Our target is a TIGR02996 domain-containing protein from Gemmata.

Here is its sequence: MNEREALLRAICDNPDDDTPRLVFADWLQENGDEARAEFIRVSCAMRTPDLPDAEFRAISARAEHLRRTHGSDWKYELPQMPLSVMYSTQHRYVPPGLQWGEFRRGFIESVRITDEGIALFLKDQDRIFATTPIREIDIGRSKIPSSRGTFRSFRYFHRIEVICNTLNQEWGWGARPQIAAFLDYPQLSRLRAVHLIGDARGLAEAEPVLRPILGDRLILTLEIIHPRRR

And here is our starting nanobody, numbered sequentially along the chain: QVQLVESGGGLVQAGGSLRLSCAASGFNVVFYTMWWYRQAPGKEREWVAAIEGSDGITWYADSVKGRFTISRDNAKNTVYLQMNSLKPEDTAVYYCNVDGDYLGDGGEDYWGQGTQVTVSA

Predicted complex (target, then binder):
């Protein structure tokens, strides 16, 4: 394991601690990546208690500038969906099946996954969990049914704290396979939270299956389709 | 499809309170930074408050610190802005916002339609 890999491992093993992140920033600056080093430092500094408004605006503006300028390059250390599945030409944007979340204290800690993105995530888990402290997974509504056993294939389940699943109930099976898939999650009761978003039927199906295991950590959200504005 | 719908605005006397709501659909608010902005007539839109991701870290503009509280109800996928000790200077249209880059749009941020808050002397 080289020095860069060891420093990233310390971050990923200690996601709540700023010290490993700041040590990595020092290493980056010494090794010629001043932009990433500055981004980590300013992103951590934004969390300082009682920042004056002017200082917060200056620090956040700097962080946003660095993110806009370099963020795509930094995300390329992570797997990316092939271009052929990212957009429709029919006046709609189709979100990519694998979407990396916001940078928090210099690093991506969450990912949104749908459709073919599930397979890519599973295939590349070792790379993902060696690169950034992922702790939150948002499984969005998919046009393709989630494969059964998906959670059995998670090798880094001990790093995950929160899972959200937007249930797709348009299939003939309803939401039951997606709900049952959680029973395959290793040590499900250790998750800090599980969020399910769905219609009344899907949520009612989830309650007797998952509530006994998760208690108050199961959060059920009724999906309300808002009227479109004209 | 991402949508944001604000509500709860109205007319209130100085010193009064209002609670604004932003109901979100198409994404889970707990995983994204959600913002409140406001725009008074003839002025540029300005940020008011933000709540970050699952950690729930909050930030406030100096002009509203101690008076306004941003919060959310994850079961309702809704973000709130509790506004206390309202002043005539708080009169504006209030908007909620999420960054479109994080939702795969590649384009503009998502904004609600806005809700009018009017504070009379």
């Amino acid at each position: 394991m080289n020095e860069r890999e060891a420093l990233l491992r310390a971050i990923c093993d200690n996601p709540d601690d700023d010290t490993p992140r700041l040590v990595f920033a020092d290493w980056l600056q010494e090794n010629g990546d001043e932009a990433r080093a500055e981004f980590i430092r300013v992103s951590c500094a934004m969390r300082t208690p009682d920042l004056p408004d002017a200082e917060f605006r200056a620090i956040s503006a700097r962080a946003e500038h660095l993110r806009r300028t370099h963020g795509s390059d930094w995300k390329y250390e992570l797997p990316q969906m092939p271009l052929s599945v990212m957009y429709s030409t029919q006046h709609r944007y189709v979100p990519p099946g694998l979407q990396w979340g916001e940078f928090r204290r210099g690093f991506i800690e969450s990912v949104r996954i749908t459709d073919e993105g599930i397979a890519l995530f599973l295939k590349d888990q070792d790379r993902i969990f060696a690169t950034t402290p992922i702790r939150e997974i948002d499984i969005g509504r998919s046009k393709i049914p989630s494969s059964r056993g998906t959670f059995r294939s998670f090798r880094y389940f001990h790093r995950i704290e929160v899972i959200c699943n937007t249930l797709n109930q348009e299939w003939g099976w309803g939401a039951r396979p997606q709900i049952a898939a959680f029973l395959d999650y290793p040590q499900l009761s250790r998750l800090r939270a599980v969020h399910l978003i769905g219609d009344a039927r899907g949520l009612a199906e989830a309650e007797p299956v998952l509530r006994p295991i998760l208690g108050d950590r199961l959060i059920l959200t009724l999906e309300i389709i808002h009227p479109r504005r004209r | 499809q991402v949508q944001l719908v604000e509500s709860g605005g109205g007319l209130v006397q100085a010193g009064g309170s209002l609670r604004l709501s932003c109901a979100a659909s198409g994404f889970n608010v707990v995983f994204y930074t959600m913002w409140w902005y406001r725009q008074a007539p003839g002025k540029e839109r300005e940020w008011v408050a933000a709540i970050e991701g699952s950690d729930g870290i909050t930030w406030y503009a100096d002009s509203v610190k101690g008076r306004f509280t941003i919060s959310r109800d994850n079961a309702k996928n809704t973000v709130y802005l509790q506004m206390n000790s309202l002043k005539p200077e708080d009169t504006a249209v209030y908007y909620c916002n999420v960054d479109g880059d994080y939702l795969g749009d590649g384009g503009e941020d998502y904004w609600g339609q806005g809700t009018q808050v009017t504070v009379s002397a």

Every structure and outcome we discuss is a model's prediction, untested by experiment.

We begin with V30F, in the binder's CDR1, where Val30 rests against the target's His195. The mutant is superior by the score and becomes the running best. Phe30 keeps that contact and also reaches the target's Val162, although the binder's Val5 and Gln113 lose their contacts. The larger ring probably covers nonpolar surface that valine leaves exposed.

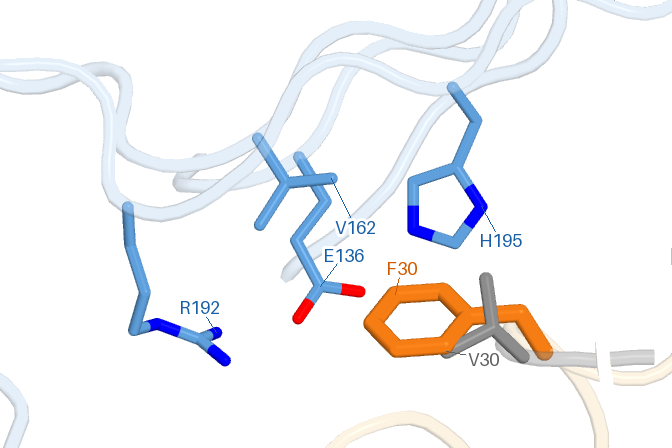
V30F, with the old side chain gray, the new one orange, and target residues Glu136, Val162, Arg192 and His195 blue. Only one of the repeated predictions is pictured each time, with dashes for its possible hydrogen bonds; the text counts only contacts that most of the models share.

Now take S54T, in CDR2. Ser54 hydrogen-bonds to the target's Glu136 and Arg192. By the score, this mutant is inferior, so serine stays. Thr54 still bonds to Glu136 and now presses against it, but trades Arg192 for the target's Arg104. The extra methyl group may sit awkwardly among these charged side chains.

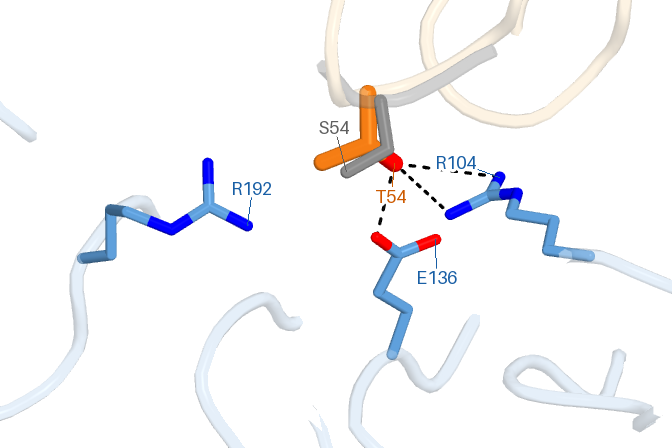
S54T beside the target's Arg104, Glu136 and Arg192.

In CDR3, L103K replaces a leucine whose backbone hydrogen-bonds to the target's Gln99. The result is inferior to the running best. That bond disappears, and Lys103 lies near the target's Arg112, where repulsion between positive charges is a plausible cost.

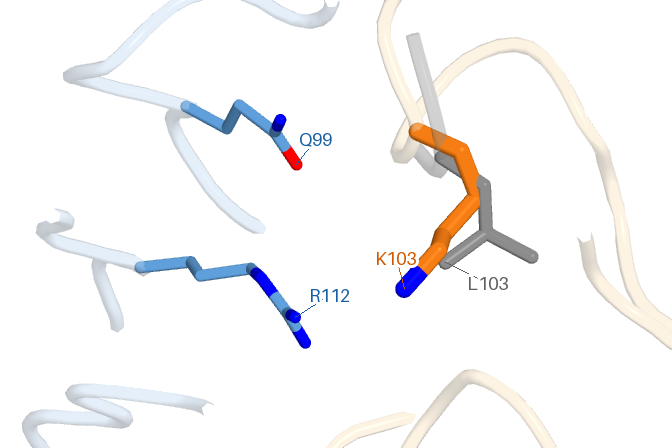
L103K with the target's Gln99 and Arg112.

Back in CDR2, I57H changes an isoleucine lying against the target's Arg47. This one is superior by the score, and we carry it forward with V30F. His57 lies against the same arginine, while the binder's Phe31 loses touch with the target's Val162. A flat, polar ring might suit arginine better, but the contacts do not explain the gain.

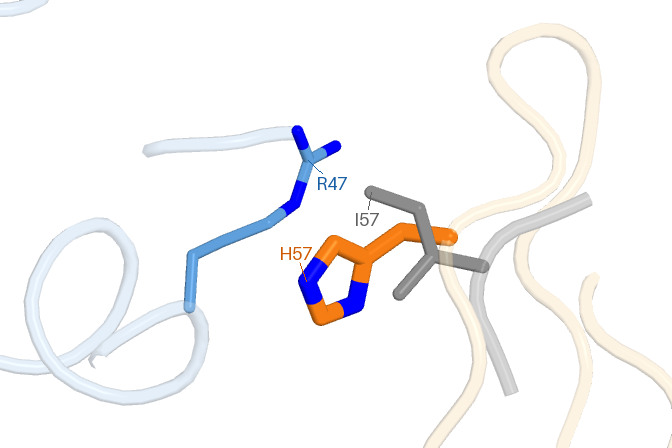
I57H next to the target's Arg47.

What about N28T? Asn28, in CDR1, touches the target's Ile197. The mutant proves inferior. Thr28 adds contacts with the target's Cys164 and His195, but the binder's Phe30 and Asn74 stop packing against that histidine, even though Asn74 gains a backbone hydrogen bond to it. Perhaps the branched side chain unsettles the loop around it.

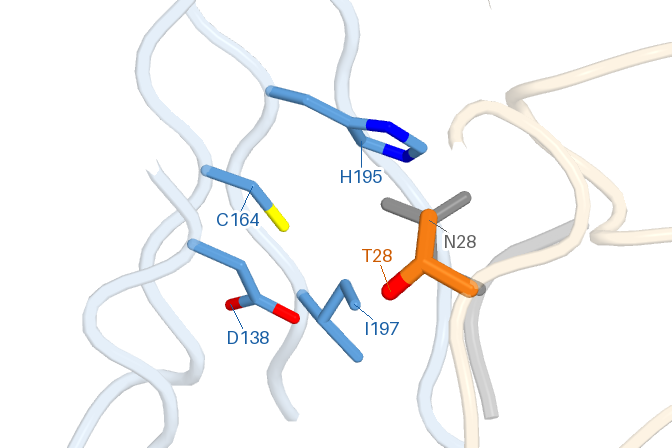
N28T among the target's Asp138, Cys164, His195 and Ile197.

A little further along CDR1 comes F31L. Phe31 nestles against the target's Glu136, Ile137, Asp138 and Cys164, and its backbone hydrogen-bonds to Arg104. Leucine is inferior by the score. It keeps those partners except Ile137, but elsewhere packing against the target's His195 is rearranged, and the binder's Tyr102 loses its hydrogen bond to the target's Arg67. A broad ring likely fits this strand surface better.

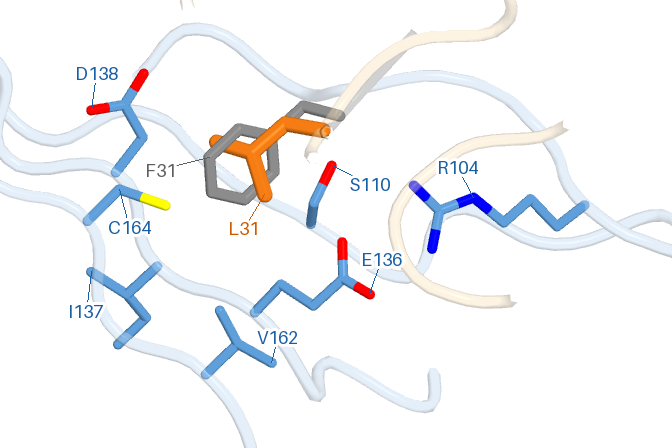
F31L with the target's Arg104, Ser110, Glu136, Ile137, Asp138, Val162 and Cys164.

Staying in CDR1, consider T33G. Thr33 hydrogen-bonds to the target's Glu102 through both backbone and side chain. The score puts this mutant down as far inferior. It cannot be placed reliably on the target, so we have no new contacts to read. Presumably, removing the hydroxyl and loosening the backbone undoes an anchor.

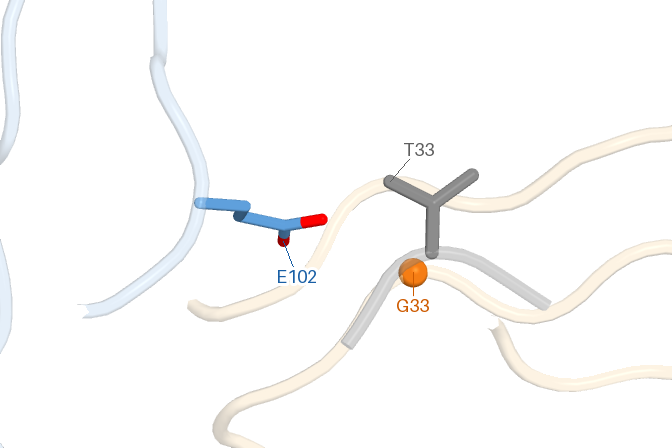
T33G and the target's Glu102.

With E52G, we change a CDR2 glutamate that forms a salt bridge with the target's Arg47. The mutant is superior by the score, so E52G joins V30F and I57H in the running best. Gly52 has no lasting contact with the target, and the binder also loses its hydrogen bonds to the target's His226 and its contact with Ile137. Those losses hardly explain a gain. In the starting design, though, Glu52 sits near the target's Glu102, so removing it may ease repulsion or crowding.

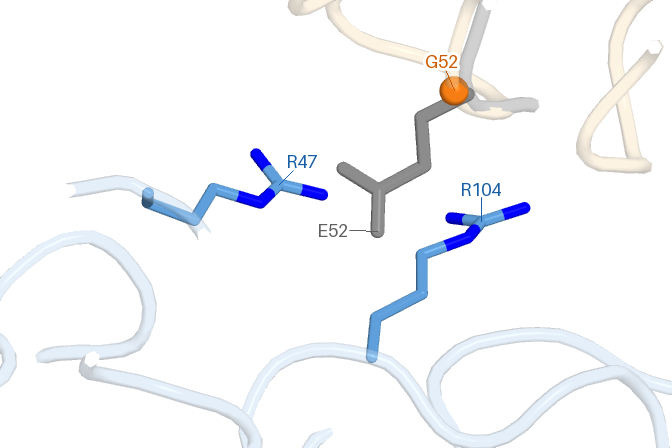
E52G near the target's Arg47 and Arg104.

On this new background we revisit F31L. Here Phe31 contacts the target's Ser110, Glu136, Asp138 and Cys164, with its backbone bonded to Arg104. Once more, leucine is inferior. It keeps all but Ser110, while the binder's Phe30 loses the target's Glu136, and its Asp99 loses a salt bridge to the target's Arg68. Both leucine mutants suggest that the smaller side chain underfills this site.

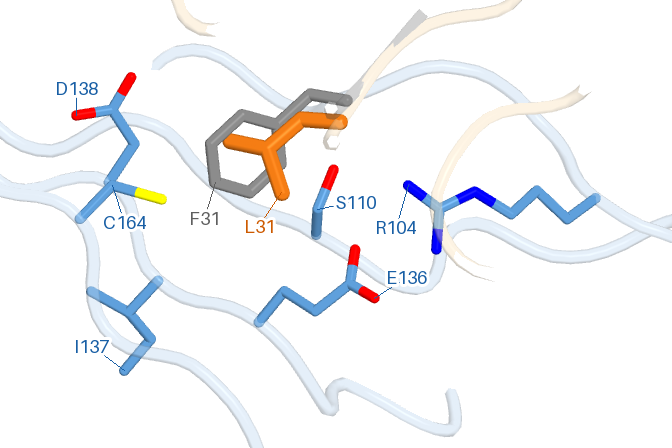
F31L against the target's Arg104, Ser110, Glu136, Ile137, Asp138 and Cys164.

We also return to S54T, with Ser54 now hydrogen-bonded only to the target's Glu136. This time the mutant is far inferior by the score. As before, Thr54 bonds to the target's Arg104 and Glu136 and presses on the glutamate, and new contacts even appear elsewhere. The site may be too tight for threonine, though the contacts do not account for so large a drop.

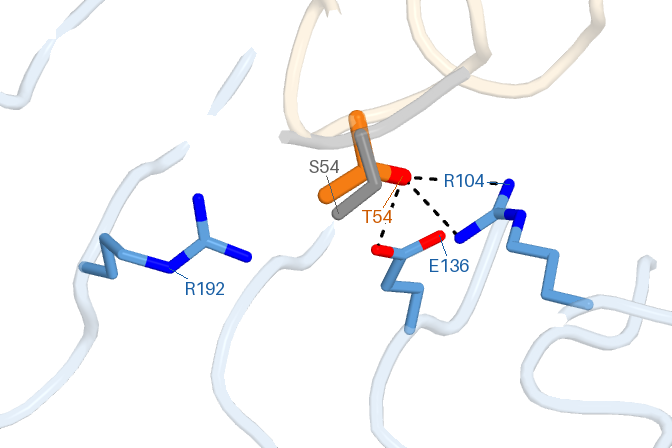
S54T surrounded by the target's Arg104, Glu136 and Arg192.

Next is N28T on the same background, where Asn28 only grazes the target's Cys164, His195 and Ile197. It comes out inferior to the running best. Thr28 settles against Cys164, while the binder's Phe31 loses the target's Ser110. In both backgrounds, then, threonine seems to gain contact at an aromatic neighbour's expense.

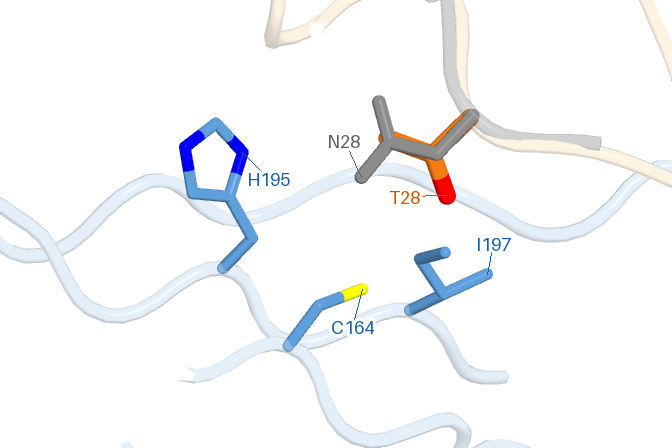
N28T alongside the target's Cys164, His195 and Ile197.

Y32R replaces a CDR1 tyrosine that just brushes the target's Glu102. By the score, arginine is far inferior. It too merely brushes Glu102, forming no salt bridge despite the opposite charge. Target contacts offer no explanation; the tyrosine may instead support the binder's own loop.

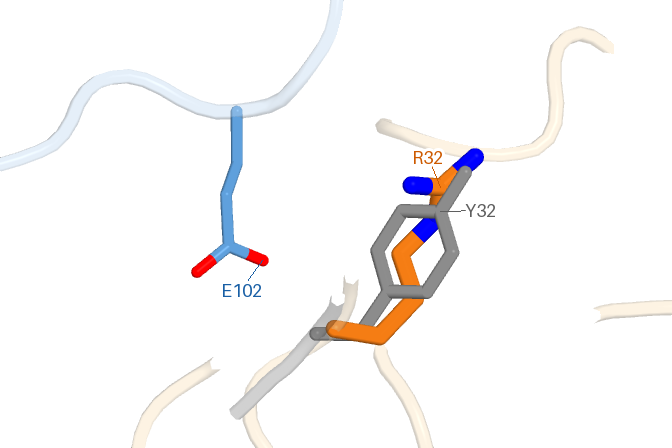
Y32R near the target's Glu102.

Now consider F31E, at the phenylalanine that covers the target's Ser110, Glu136, Asp138 and Cys164 and bonds through its backbone to Arg104. This mutant is far inferior, and no dependable arrangement of the complex emerges. The likely trouble is that we lose the ring and put a negative charge beside acidic target residues.

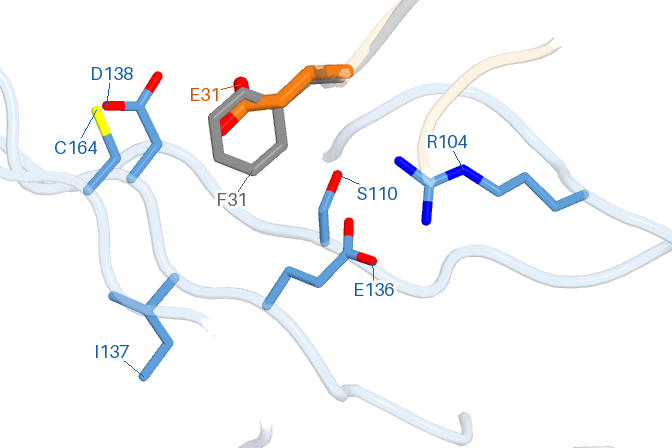
F31E laid onto the earlier design's pose, with the target's Arg104, Ser110, Glu136, Ile137, Asp138 and Cys164.

Over in CDR3, D99P replaces an aspartate that forms salt bridges with the target's Arg67 and Arg68. The mutant is about level by the score, and the running best stands. Pro99 scarcely reaches either arginine, but Arg68 picks up a backbone hydrogen bond from the binder's Gly107 and a salt bridge from its Asp109, which may compensate.

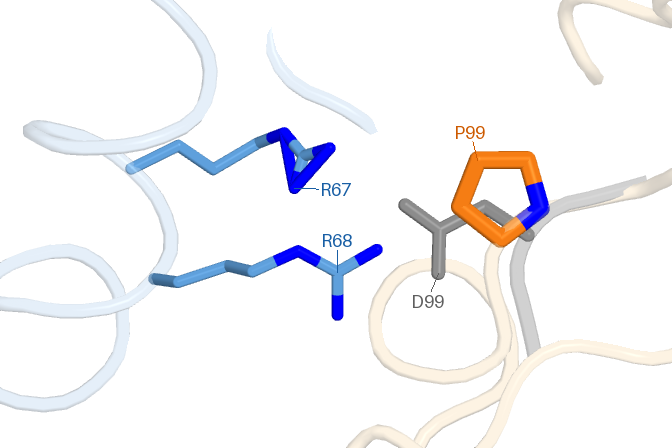
D99P facing the target's Arg67 and Arg68.

So our best design carries V30F, I57H and E52G. It is far superior to the start by the score, and its interface is predicted with confidence.

Here is its sequence: QVQLVESGGGLVQAGGSLRLSCAASGFNVFFYTMWWYRQAPGKEREWVAAIGGSDGHTWYADSVKGRFTISRDNAKNTVYLQMNSLKPEDTAVYYCNVDGDYLGDGGEDYWGQGTQVTVSA

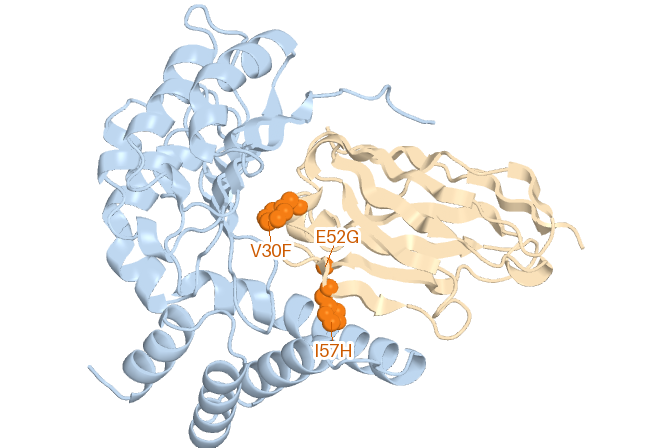
The whole final complex, target pale blue and binder pale orange, with the side chains changed from the start as orange spheres.

What does this target want from a binder? In CDR1, the predictions favor aromatic rings at positions 30 and 31, spread over the target's strands around Glu136, Val162, Cys164 and His195. They also favor keeping Asn28, Tyr32 and Thr33, the last hydrogen-bonded to the target's Glu102.

In CDR2, they favor glycine at 52, a small serine at 54 for the target's Glu136, and histidine at 57 against its Arg47. Other modelled contacts come from binder residues we never varied: Asp55 pairs with that same arginine, Trp35, Trp47 and Trp59 gather around the target's Phe56, and Asp101 and Tyr102 engage its Arg67.

The predictions argue against negative charge or leucine at binder position 31, threonine at 28 or 54, arginine at 32, glycine at 33 and lysine at 103. They also seem to favor fit over sheer contact: threonine adds contacts and fares worse, while the salt bridges from positions 52 and 99 can go without a predicted penalty.